# Fitting a nanobody to a helix-two turn-helix domain

The starting design is a 124-residue nanobody that sits against the helices and loops near the end of its target, an integration host factor-like helix-two turn-helix domain-containing protein from Actinomycetota.

Starting design: QVQLVESGGGLVQPGGSLRLSCAASGFISSIKLMAWFRQAPGKEREGVSWLFVKINFATYVDSVKDRFTISRHNANNTVYLQMNMLKPEDTAIYYCAAGEGVGDMEGPEFYAYWGQGTQVTVSS

Target: MEVPPLTPEQRLAALDKAAETRRRRAELLQQLKSGQLHLSEVLAQRDDPVIARTRASVLLRALPGIGEAKAARAMADIGIAPSRRVRGLGVHQTAALIALFG

Co-folded model of the target and the binder:
Amino acid sequence: MEVPPLTPEQRLAALDKAAETRRRRAELLQQLKSGQLHLSEVLAQRDDPVIARTRASVLLRALPGIGEAKAARAMADIGIAPSRRVRGLGVHQTAALIALFG
Amino acid sequence: QVQLVESGGGLVQPGGSLRLSCAASGFISSIKLMAWFRQAPGKEREGVSWLFVKINFATYVDSVKDRFTISRHNANNTVYLQMNMLKPEDTAIYYCAAGEGVGDMEGPEFYAYWGQGTQVTVSS
């Protein structure tokens, strides 16, 4: 069964939602970078679809002083797959990330 | 292969203490998580304590928090579970487990390596 094509109205709504999602994610990452938000506060809001779908590595790299090498090392040490999204983090992995980064 | 051997179980009165040991041998460099599980009669095996060995971070199930302490001695590749203020409901076979992979680490299916278990009985 083929998926029917989107109507013009459906296409515009999808574009608006995508733009909002990108804006919300950028705002989240900037708040992490500035120290306005802590990793623990972001992970407490994992029911938010923007947060749930974000890769753990992306969140870690947004933290002050945390580059790609440090983020990858922490994830390897905890046993978090490189592509893992927040929604896929286990309770113990979440606790371990908070212990490392606050 | 990794081999795990538990010891230190026994009979103790309520309020007493025991220290369980889990000696690890073999190719242990790949181990990311060491855990203690327990299984009471007629119940499913349940996690008790976890140690992320690479970052030296411990976590516990709420019912044993503040009474149990998991620790590791690097020199002899042994993980300990210090159990204080023991209660009859802590009675179970205690198993040491080790995991190398990724995923949900709370359940027993994550762990590739298991000891044979050591009995802990808390009874007056």

Numbering runs sequentially along each chain. The binder's CDR2 lays F52, I55 and F57 across a hydrophobic patch that includes the target's I78, A96, A99 and L100, while CDR1 and CDR3 reach toward the target's G79. Every structure and binding effect here is a computed prediction, not a measurement. Each mutant is built on the best design so far and compared with it, and only improvements carry forward.

## 1. What do K32S and F52I do?

In CDR1, K32 hydrogen-bonds to the target's A76 backbone and touches G79. In CDR2, F52 rests against the target's I78, H92 and A96.

The mutant is expected to be a weaker binder. S32 makes no lasting contact and I52 keeps only I78, so both side chains seem too short.

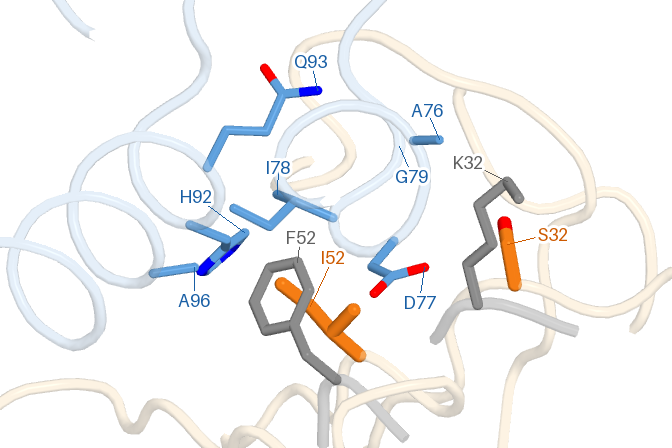
K32S and F52I near the target's A76, I78, G79 and H92, with old side chains gray, new ones orange and target residues blue. Here and below, any dashes link polar atoms that lie close in one sampled model; the text goes by what most predictions agree on, which may be fewer bonds.

## 2. How do W50A and F57L fare?

Both sites are in CDR2, where W50 leans on the target's H92 and F57 covers its A95, A96 and A99.

A much weaker binder is expected, and the mutant cannot be placed reliably on the target. Losing both aromatic rings probably removes too much contact surface.

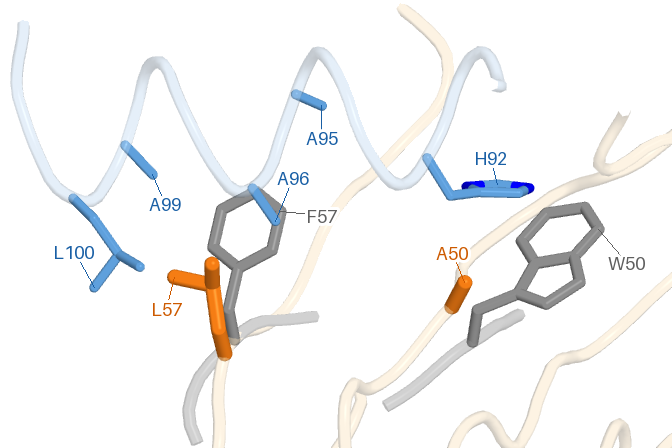
W50A and F57L with the target's H92, A95, A96 and A99.

## 3. What about F52G with T59S?

F52 spans the target's I78, H92 and A96, while T59, also in CDR2, only grazes H92.

This mutant, too, is expected to bind far more weakly, and its position is uncertain. Glycine likely leaves a hole where the ring was, though T59S may contribute.

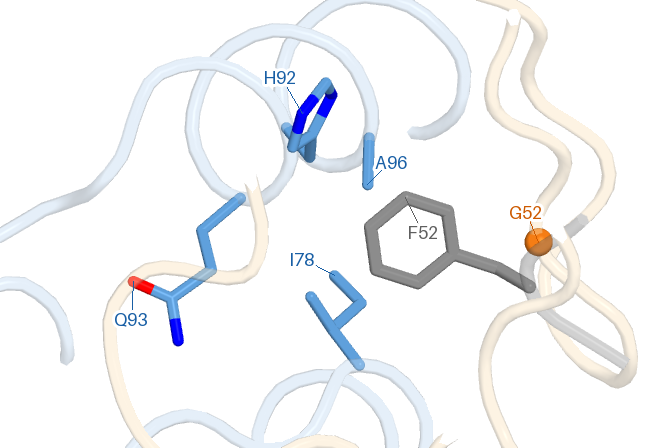
F52G beside the target's I78, H92, Q93 and A96.

## 4. What happens with K32Y and L33V?

K32 meets the target's A76 backbone and G79. Its CDR1 neighbor L33 has no persistent contact.

The result is expected to be a stronger binder and becomes the best design so far. Y32 gives up the hydrogen bond but lies against the target's I78 and G79, plausibly extending the hydrophobic interface. V33 stays clear of the target, although an indirect effect is possible.

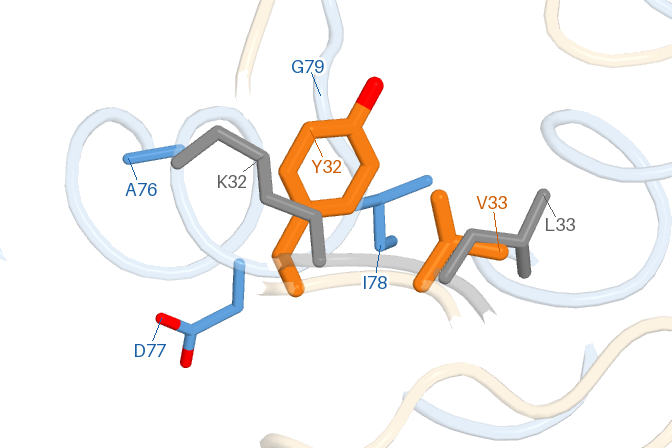
K32Y and L33V near the target's A76, D77, I78 and G79.

## 5. How does W50Y combine with F57L?

W50 sits against the target's H92, and F57 against A95, A96 and A99.

The prediction is a weaker binder. Y50 still reaches H92, but L57 loses A95. The binder's G103 gains backbone hydrogen bonds to the target's G79 and Q93, apparently too little to offset the smaller side chains.

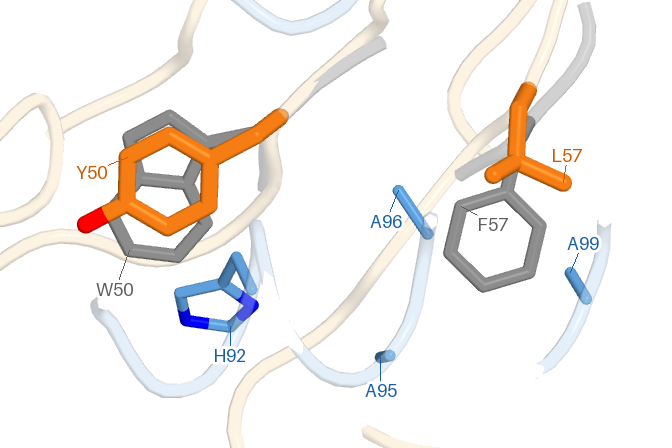
W50Y and F57L with the target's H92, A95, A96 and A99.

## 6. What follows from F57V and T59A?

F57 covers the target's A95, A96 and A99. In the best design so far, T59 touches the target's H92 and hydrogen-bonds to it.

This pair is expected to give a much weaker binder, with no dependable placement. Valine offers less surface and alanine has no hydroxyl, so two neighboring holds may fail together.

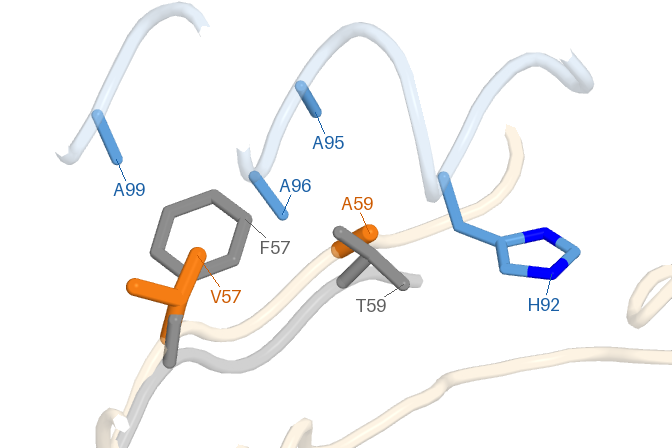
F57V and T59A near the target's H92, A95, A96 and A99.

## 7. What do W50M and G103Y change?

W50 contacts the target's H92, while G103 in CDR3 brushes its G79 and Q93.

Predicted binding is far weaker. M50 still meets H92, and Y103 merely skims the target's G79, R84 and Q93. The contacts do not explain so large a drop, though replacing glycine may restrict the loop's shape.

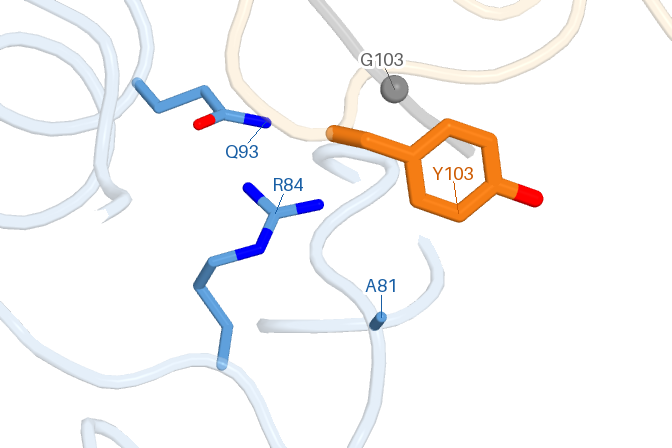
G103Y with the target's A81, R84 and Q93.

## 8. How about F52I with T59H?

Both old residues touch the target's H92, T59 with a hydrogen bond. F52 also reaches I78 and A96.

The mutant is expected to be a far weaker binder and has no trustworthy bound structure. Isoleucine probably underfills the ring's space, while histidine may not reproduce threonine's bonding geometry.

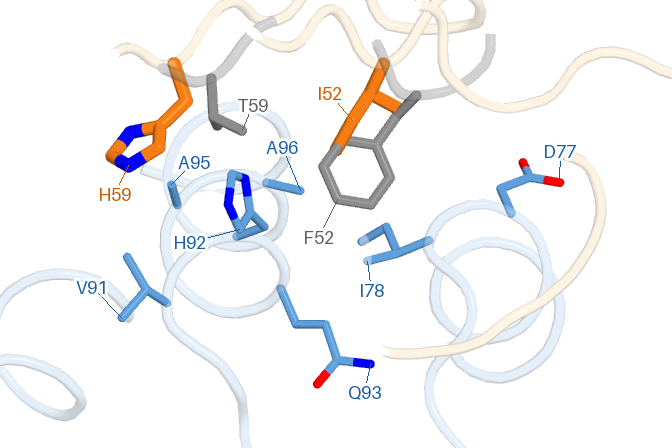
F52I and T59H near the target's I78, H92 and A96.

## 9. Where do F52L and V102A lead?

F52 bridges the target's I78, H92 and A96, and V102 in CDR3 touches its A81.

They lead to a much weaker predicted binder whose placement is unresolved. Leucine is hydrophobic but lacks a flat face, which suggests that shape matters at 52. Trimming V102 may add to the loss.

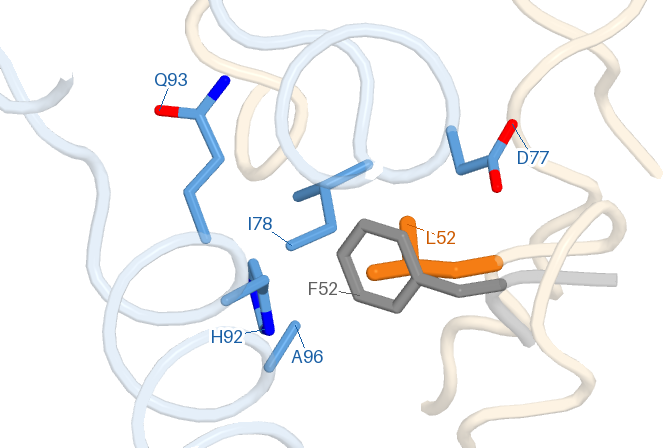
F52L beside the target's I78, H92, Q93 and A96.

## 10. What is the effect of W50F and E106L?

W50 in CDR2 and E106 in CDR3 both lie against the target's H92.

Much weaker binding is expected, and no clear arrangement emerges. A smaller ring and the loss of a carboxylate could each disturb the fit around that histidine.

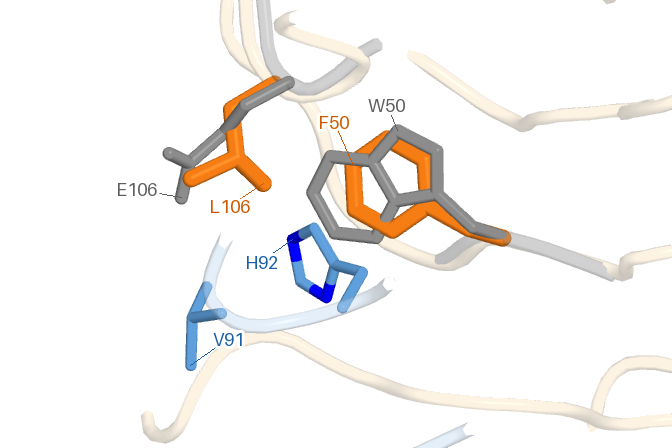
W50F and E106L, laid onto the earlier design's pose, near the target's V91 and H92.

## 11. How do Y32P and F57V play out?

Y32 lies over the target's I78 and G79, and F57 over A95, A96 and A99.

A weaker binder is expected. P32 loses I78 and V57 loses A95, likely because neither has a ring's full reach. The complex stays well defined, unlike mutant 6, hinting that T59A mattered there.

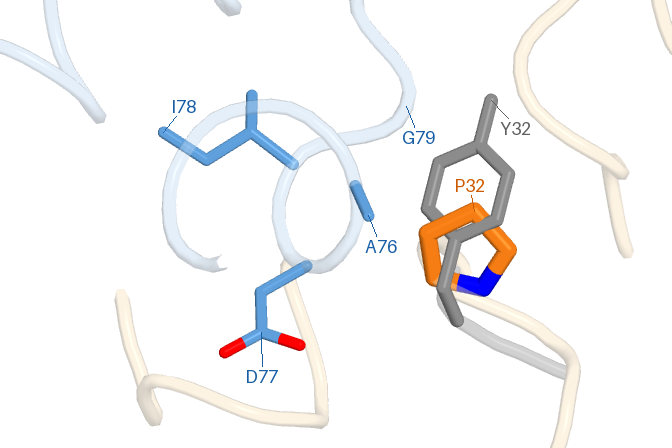
Y32P near the target's A76, D77, I78 and G79.

## 12. What do V102P and D104R do?

Both are in CDR3. V102 touches the target's A81, and D104 has no regular partner.

This mutant is expected to be a stronger binder, so both mutations carry forward. R104 hydrogen-bonds to the backbone of the target's G88 and L89 and rests on G90, despite the positive charge of the target's R46 nearby. Arginine's long reach probably provides a new anchor. P102 makes only glancing contacts but may stiffen the loop.

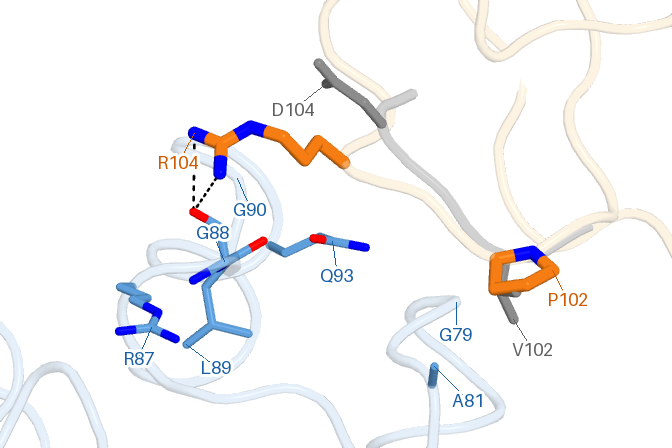
V102P and D104R with the target's A81, G88, L89 and G90.

## 13. What comes of I55V and R104Y?

I55 in CDR2 touches the target's D77, I78, A96 and L100. R104 grips the target's G88 to G90 loop.

The expectation is a weaker binder. V55 loses I78 and A96, and Y104 does not engage the target. Bulk alone seems unable to replace arginine's hydrogen bonds, though the shorter valine may also cost something.

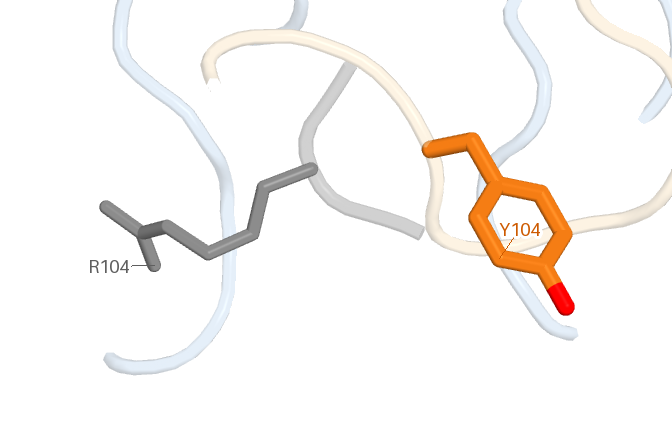
R104Y, with the old binder laid onto the new pose and no target residue close enough to draw.

## 14. How does F57I pair with P102K?

F57 covers the target's A95, A96 and A99, while P102 skims its G79, A81 and R84.

Together they are expected to make a far weaker binder. I57 trades A95 for L100, and K102 only brushes G79. The binder's Y32 also loses the target's I78, and E106 loses H92, suggesting a wider shift in fit.

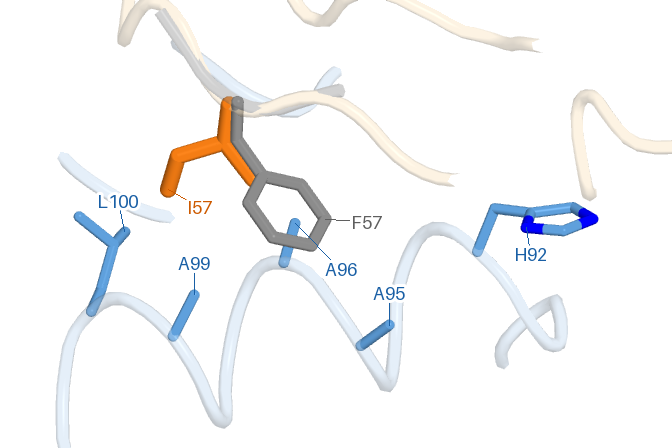
F57I with the target's A95, A96, A99 and L100.

## 15. What happens with E106D and F110D?

In CDR3, E106 now touches the target's G90, V91 and H92 and hydrogen-bonds to the V91 backbone. F110 has no sustained contact.

A stronger binder is expected, making this the best design so far. D106 loses H92 but keeps the rest, and the binder's R104 gains a hydrogen bond to the target's R87 backbone. D110 stays off the interface. The shorter acid may seat the loop better, or added negative charge may suit this arginine-rich target.

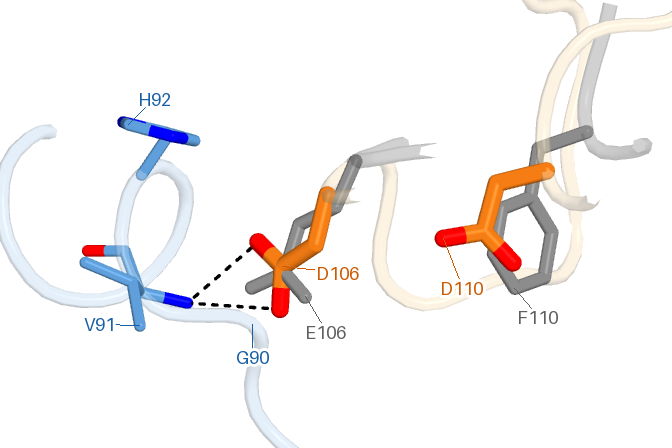
E106D and F110D, with the target's G90, V91 and H92.

## 16. What about I55T with D106E?

I55 nestles against the target's I78, A96 and L100. D106 touches its G90 and bonds to the V91 backbone.

This one is expected to be a weaker binder. E106 keeps aspartate's contacts, whereas T55 only grazes the patch, and the binder's T59 loses its hydrogen bond to the target's H92. A small polar residue among hydrophobic neighbors is the likelier cause.

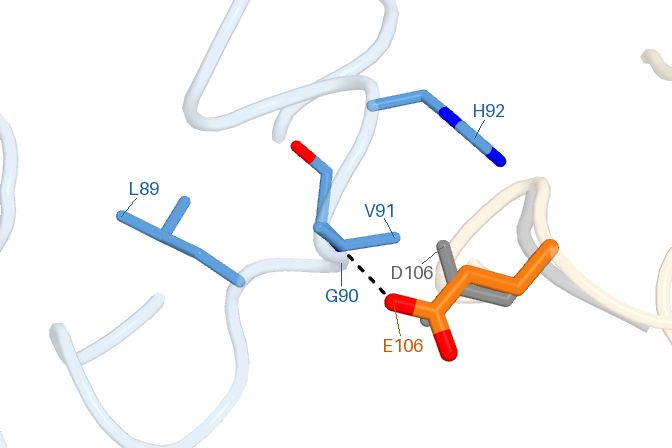
D106E near the target's L89, G90, V91 and H92.

## 17. How do F52W and F57L fare?

F52 now contacts the target's I78, H92, Q93 and A96, and F57 its A95, A96 and A99.

The mutant is expected to bind more weakly. W52 keeps the same partners, while L57 again misses A95. That points toward F57L, without showing that tryptophan is harmless.

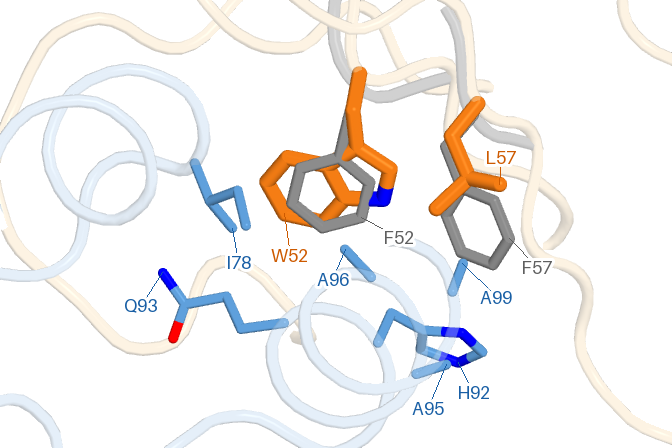
F52W and F57L with the target's I78, H92, A95, A96 and A99.

## What this target wants

The best design overall is mutant 15, carrying K32Y, L33V, V102P, D104R, E106D and F110D. It is expected to be a much stronger binder than the start, with a confidently modelled interface.

Final design: QVQLVESGGGLVQPGGSLRLSCAASGFISSIYVMAWFRQAPGKEREGVSWLFVKINFATYVDSVKDRFTISRHNANNTVYLQMNMLKPEDTAIYYCAAGEGPGRMDGPEDYAYWGQGTQVTVSS

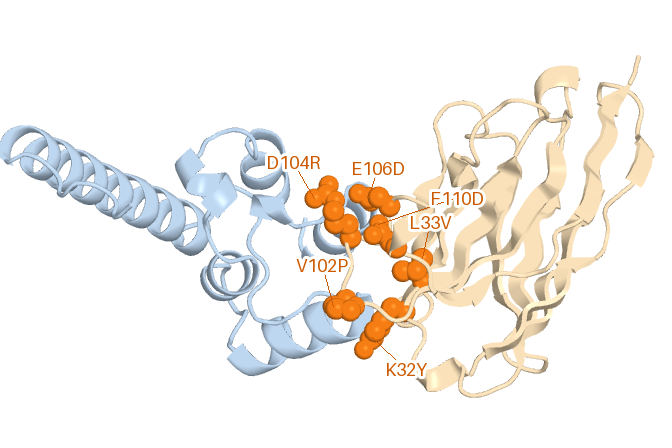
The final complex, with the target pale blue, the binder pale orange and side chains that differ from the start as orange spheres.

Because mutations came in pairs, individual preferences are inferences. The predictions favor broad hydrophobic side chains on the target's helical patch: the binder's Y32 over I78 and G79, F52 between I78, H92 and A96, I55 against L100, and F57 across A95, A96 and A99. Beside the target's H92, they favor tryptophan at binder position 50 and threonine's hydroxyl at 59.

In CDR3, they favor hydrogen bonds to the target's backbone from a long arginine at 104 and a short aspartate at 106, with proline at 102 and glycine at 103. The changes to avoid are shrinking the aromatic side chains, making position 55 smaller or polar, and giving up the hydrogen bonds at 59 or 104.